Scientist: The target is the mono-oxygenase ydhR from Actinomycetes: MYLQFVLWDLSKSDVSVEDLRGYLRDYAVEAYSRLPGMRLKMWFANPERQVWGAVYLWDGAEYMDGPARVSRAVRLIGYPPTSVSVFEVEAVAEGDSAYENLTALGRAFT

The starting nanobody, numbered sequentially along the chain, is: QVQLQESGGGLVQAGGSLRLSCAASGSLISLYSMGWYRQAPGKQRELVAHSYYGVVSKYADSVKGRFTISRDNAKNTVYLQMNSLKPEDTAVYYCNARPGPFADEPEDYWGQGTQVTVSS

Structure prediction before any mutation:
Amino acid sequence: MYLQFVLWDLSKSDVSVEDLRGYLRDYAVEAYSRLPGMRLKMWFANPERQVWGAVYLWDGAEYMDGPARVSRAVRLIGYPPTSVSVFEVEAVAEGDSAYENLTALGRAFT
Amino acid sequence: QVQLQESGGGLVQAGGSLRLSCAASGSLISLYSMGWYRQAPGKQRELVAHSYYGVVSKYADSVKGRFTISRDNAKNTVYLQMNSLKPEDTAVYYCNARPGPFADEPEDYWGQGTQVTVSS
């Protein structure tokens, strides 16, 4: 099981975090939800620092190529990520959260 | 866009070794899942080895234990060490980069290829 981080510096892009929230609502969350071997993806941002990113939890390394078929991020942002980092998962704890599931959570949906 | 240039191919006797290099420019190999493929005349291109961001590597069954993929991010270069070569390893070898999380289209980036010929 593998954890993957992808980060963009938006400072040279014509798109904003709010534009990318629209991309999430209108397309990306649904499109990524169908990817094989993707246990979870969370997108995150810091608008003040102009950072956009995501973290994936993959069942196996062979699934990491799947986003190439659905991602529109390079076209929207205009350039490749600042960084891609991958780690093998050493352990997982699933805690006692107030949320029974993560569906429809996040700033793009509020 | 990343551009890939293979080198290190040539003619070698069975049982010999070669080291292929793939120099990348225009982007950093650390952003890509990197691999080697080969194509013999009249055959389909087949996977030889793939490095998922340097964390895990996968190999075709026919090359396991003989071939090793590696990368040097500082030199922006991917390598294929090929040991115990057999005549059936004769092919054009291609370097491949997959832009996984950021591609707009489902196409990989490919080098021009380097010929490897293994004689009996």

All structures and binding outcomes here are computer predictions, not measurements.

What do R98N and D104W do together?

Colleague: The variant comes out far behind in the prediction. In the parent sequence, CDR3 residues R98 and D104 form salt bridges with target D65 and R75, respectively. Both edits remove a charge, but the model cannot place the variant reliably, and neither edit can be blamed alone.

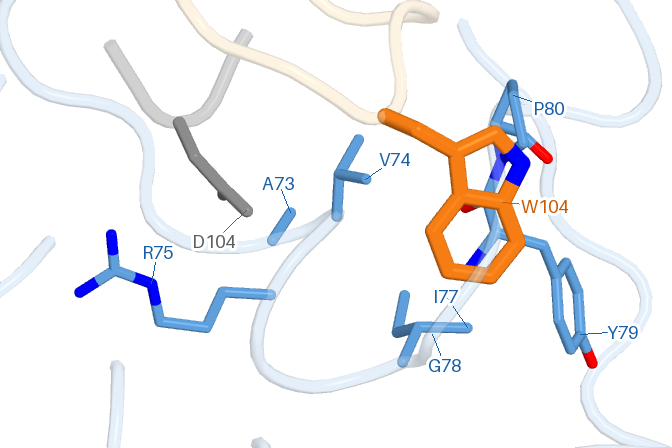
D104W laid onto the earlier pose near target V74 and R75, with the old side chain gray, the new one orange and target residues blue. Here and below, any dashes link polar atoms that lie close in one sampled model; the text goes by what most predictions agree on, which may be fewer bonds.

Scientist: And L31Q with R98W?

Colleague: That is a much poorer predicted binder. L31, in CDR1, rests against target S83 and V84. Glutamine makes that contact more polar, while tryptophan gives up the salt bridge to target D65. Either could hurt.

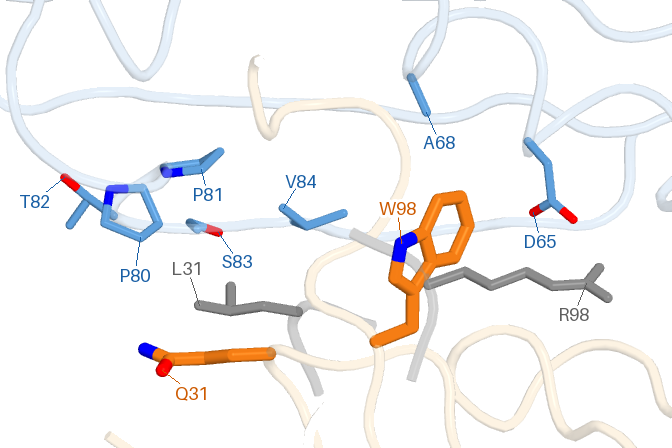
L31Q and R98W with target D65, S83 and V84.

Scientist: What about P101G and A103G in CDR3?

Colleague: The modelled interface improves, and both edits enter the parent sequence. P101 lies against target V6 and Y56, whereas G101 hydrogen-bonds to Y56 through its backbone. G103 only grazes target A68 and S71, where alanine nestled against A68. Glycine's flexibility may let the loop settle better, though the edits share the credit.

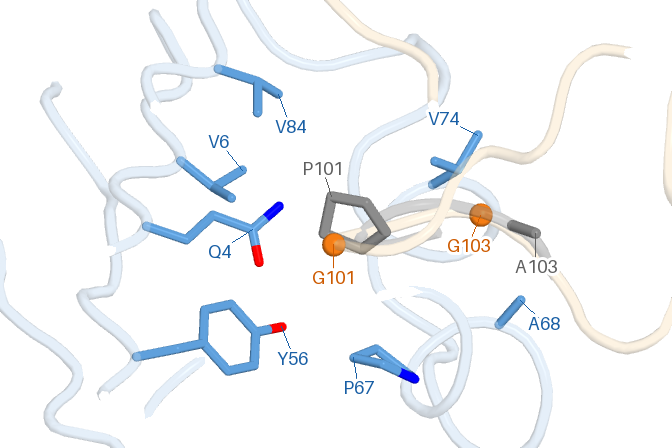
P101G and A103G with target V6, Y56 and A68.

Scientist: How does V55G fare?

Colleague: The predicted effect is strongly negative. V55, in CDR2, sits against Y2 and V86 on the target's strands. Glycine has no side chain to cover them, so that hydrophobic contact probably matters.

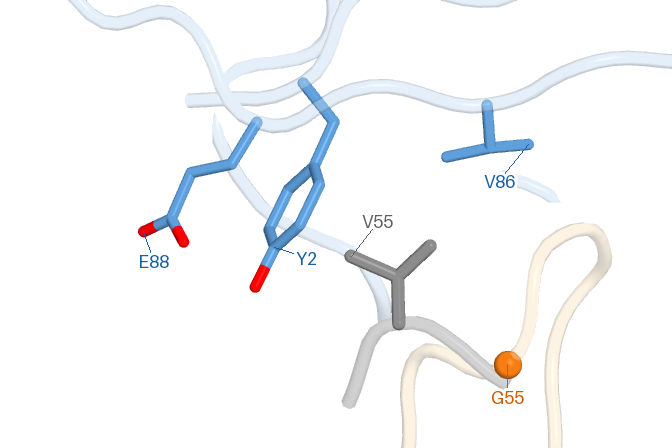
V55G with target Y2, V86 and E88.

Scientist: Suppose we take G100L with G101A?

Colleague: It is far less likely to bind, by the model. G100 skims target M64, D65, P67 and A68, and G101 makes the backbone bond to target Y56. Side chains might crowd the loop or restrict its shape, but there is no trustworthy pose to check.

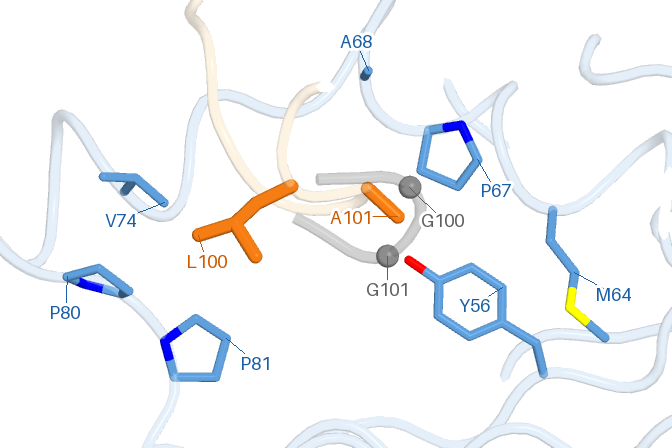
G100L and G101A laid onto the earlier pose near target Y56, M64 and A68.

Scientist: And G100D alone?

Colleague: The modelled interface deteriorates sharply. Aspartate adds bulk and negative charge where glycine just brushes the target around D65. This version of the loop may not accommodate it, although the contacts don't settle why.

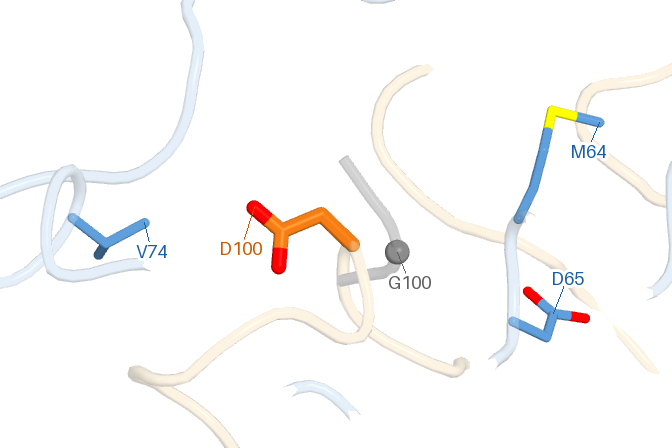
G100D with target M64, D65 and V74.

Scientist: What happens with L31Y and P99S?

Colleague: This variant falls well behind in the prediction. Tyrosine puts a bigger ring where leucine meets target S83 and V84. P99 hardly reaches target A68, but serine could loosen CDR3. Their effects can't be separated.

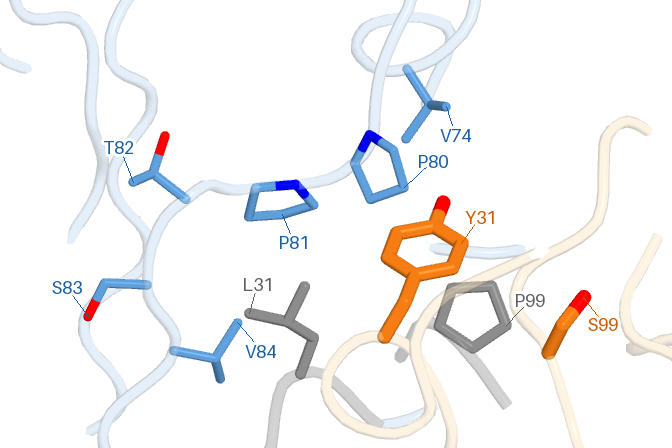
L31Y and P99S with target P81, S83 and V84.

Scientist: How about P99A and D104N?

Colleague: The result is a better predicted binder, and it becomes the parent sequence. A99, like proline, only grazes target A68. N104 gives up aspartate's salt bridge and hydrogen bond with target R75, leaving a faint contact with target V74. These contacts don't explain the gain, but that salt bridge appears dispensable.

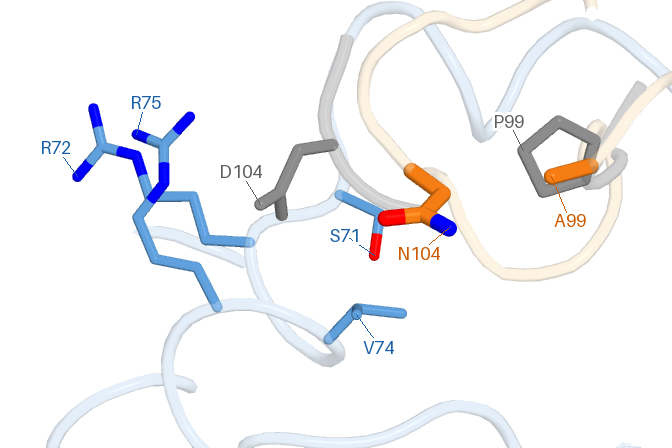
D104N and P99A with target S71, V74 and R75.

Scientist: What does F102W do?

Colleague: It comes out ahead in the prediction and is carried forward. F102 contacts target W8, V74, P81 and V84. W102 lies against V6, W8, P80 and P81, keeping a backbone hydrogen bond to target S71. The larger ring plausibly fills this hydrophobic patch better. Elsewhere, G101 gains a backbone bond with target M64, while binder Y52 and K58 lose contact with target E62.

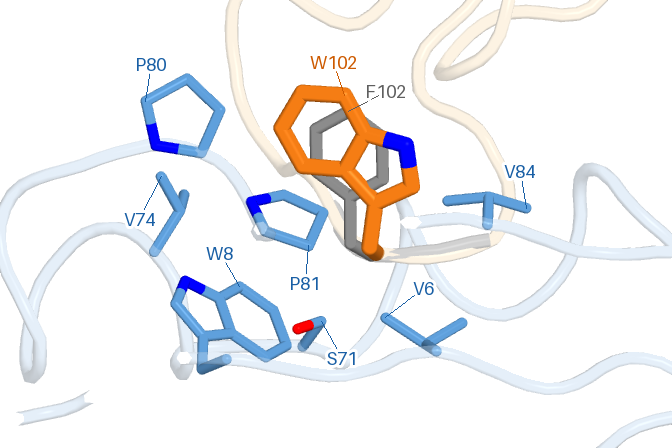
F102W with target V6, W8, P80 and P81.

Scientist: And V56M with G100Y?

Colleague: The prediction is essentially unchanged, so the parent sequence stays. M56, in CDR2, touches target Y2 just as valine does. Y100 trades glycine's backbone bond with target A68 for one to Q4, and leans on target M64 and D65. Binder V55 picks up target F87, but other contacts go, including R98's salt bridge. Gains and losses may cancel.

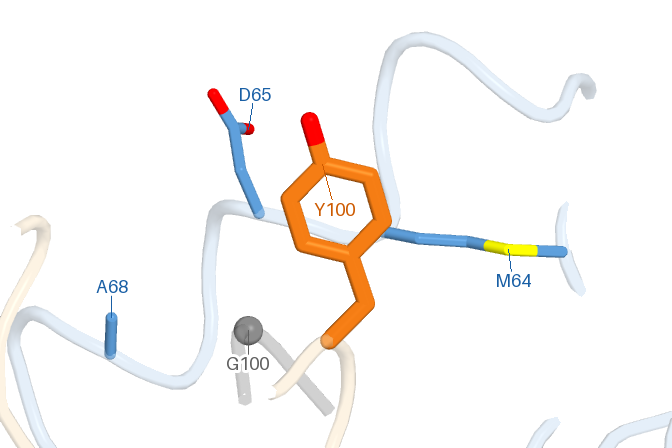
G100Y with target M64, D65 and A68.

Scientist: What about G100D on the current parent sequence?

Colleague: This time the predicted effect is positive, and the edit is kept. The backbone bond moves from target A68 to Q4, and D100 settles against target M64 and D65, although W102 loses its bond to target S71. The same edit fared badly before P99A, D104N and F102W, so its value evidently depends on the surrounding loop. Perhaps removing the negative charge at 104 makes one at 100 tolerable.

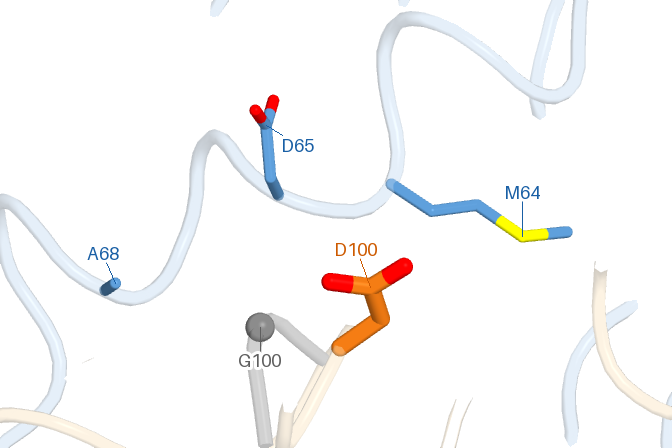
G100D with target M64, D65 and A68.

Scientist: How do D100P and W102F fare together?

Colleague: The variant is much less likely to bind, by the model. Proline constrains the backbone and lacks an amide hydrogen, which could disrupt the bond to target Q4. Phenylalanine shrinks the ring that now covers target V6, V74, P80, P81 and V84. Both may contribute.

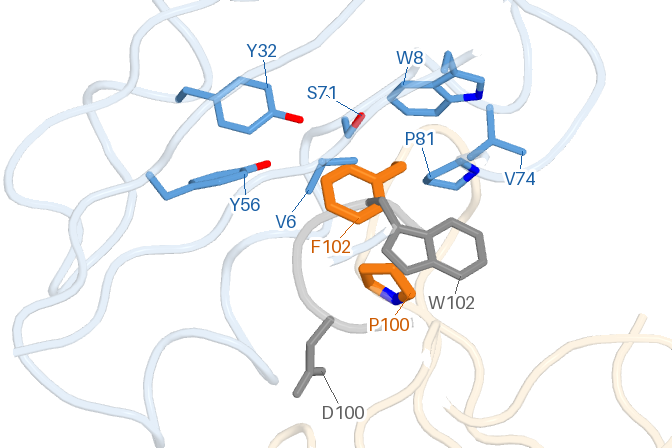
W102F and D100P with target V6, V74 and P81.

Scientist: And R98Y with G101V?

Colleague: The modelled interface deteriorates badly. R98 by now scarcely reaches target D65, while G101 bonds through its backbone to target Y56 and M64. A branched valine could obstruct that close approach, though R98Y may also matter.

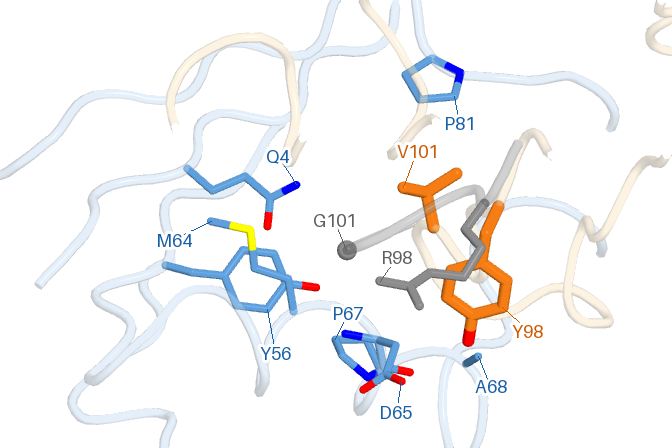
G101V and R98Y laid onto the earlier pose near target Y56, M64 and D65.

Scientist: What about L31K and D100E?

Colleague: Together they give a far poorer predicted binder. Lysine puts a charge where leucine touches target S83. Glutamate keeps aspartate's charge but is longer, and may sit differently against target M64 and D65. No dependable pose emerges to tell us more.

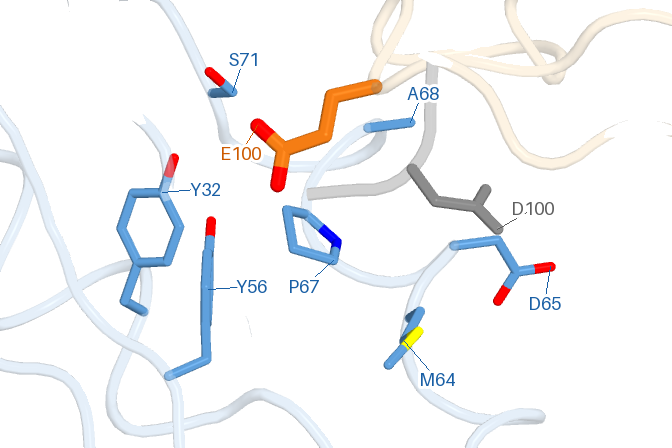
D100E laid onto the earlier pose near target M64, D65 and P67.

Scientist: And L31G alone?

Colleague: It lands far behind in the prediction. Glycine removes the side chain resting on target S83. That contact looks modest, so leucine may also help shape CDR1. Every variant replacing it fares badly, and this one isolates the position.

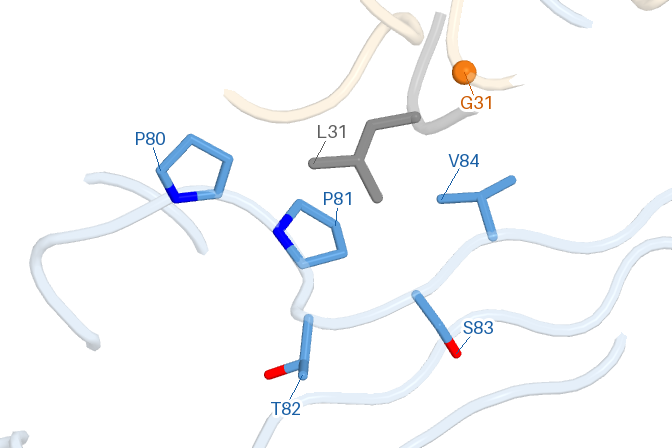
L31G with target P81, S83 and V84.

Scientist: What does G101S do?

Colleague: The predicted effect is negative. Serine keeps the backbone bond to target Y56 and hydrogen-bonds to target Q4, but the bond to target M64 disappears. D100's backbone bond shifts from target Q4 to A68, and W102 regains target W8. Even a small side chain seems to reposition the loop, so a new hydrogen bond need not mean a net gain.

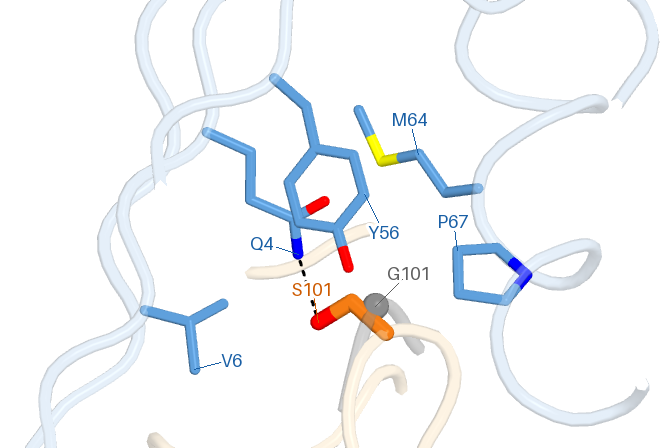
G101S with target Q4, Y56 and M64.

Scientist: And Y53N with R98Y?

Colleague: That variant is far less likely to bind, by the model. Y53, in CDR2, covers target V84 and V86, a hydrophobic surface that small, polar asparagine probably suits poorly. R98Y replaces only a faint contact with target D65, but it is never tested alone, so the cause stays open.

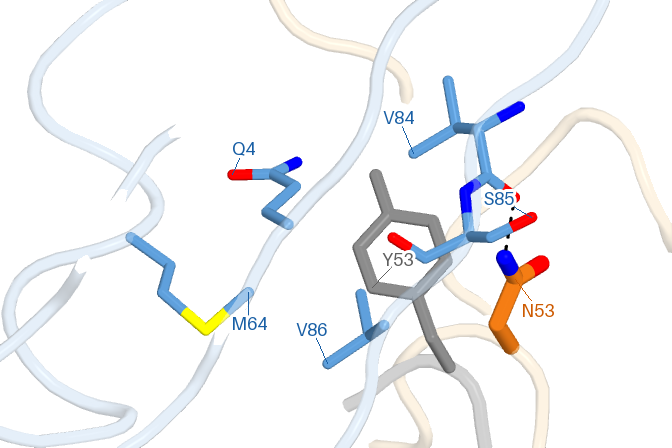
Y53N with target M64, V84 and V86.

Scientist: Which design is best overall?

Colleague: The one carrying P99A, G100D, P101G, F102W, A103G and D104N, all in CDR3. It is a far better predicted binder than the start, with a confidently modelled interface.

Its sequence is: QVQLQESGGGLVQAGGSLRLSCAASGSLISLYSMGWYRQAPGKQRELVAHSYYGVVSKYADSVKGRFTISRDNAKNTVYLQMNSLKPEDTAVYYCNARADGWGNEPEDYWGQGTQVTVSS

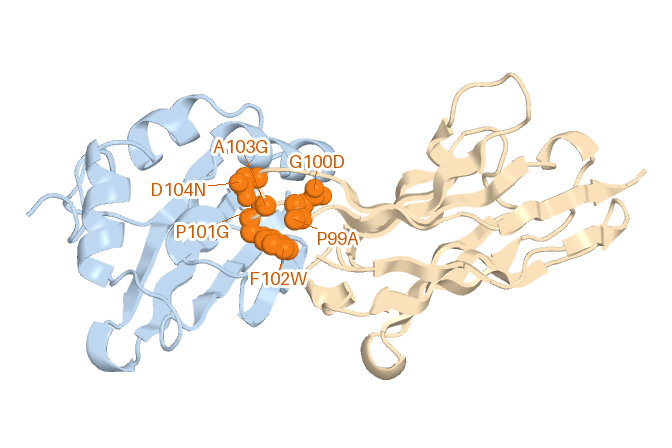
The final complex, with the target pale blue, the binder pale orange and side chains that differ from the start as orange spheres.

Scientist: So what does this target want from a binder?

Colleague: The predictions favor tryptophan at binder position 102, against the hydrophobic patch of target V6, V74, P80, P81 and V84. They favor glycine at 101, whose backbone bonds to target Y56 and M64. Aspartate at 100 helps beside target M64 and D65, but only in the later loop. Neutral asparagine at 104 suffices against target R75.

Outside CDR3, they favor keeping L31 on target S83, and V55 on target Y2, V86 and E88. Binder Y53 covers target V84 and V86, binder Y52 meets A61 and E62, and binder V56 meets Y2, though no variant isolates those three.

The edits to avoid are those that strip the side chain from 31 or 55, or add one at 101. Replacing R98 also calls for caution, since every variant doing so fares badly, though always alongside another edit.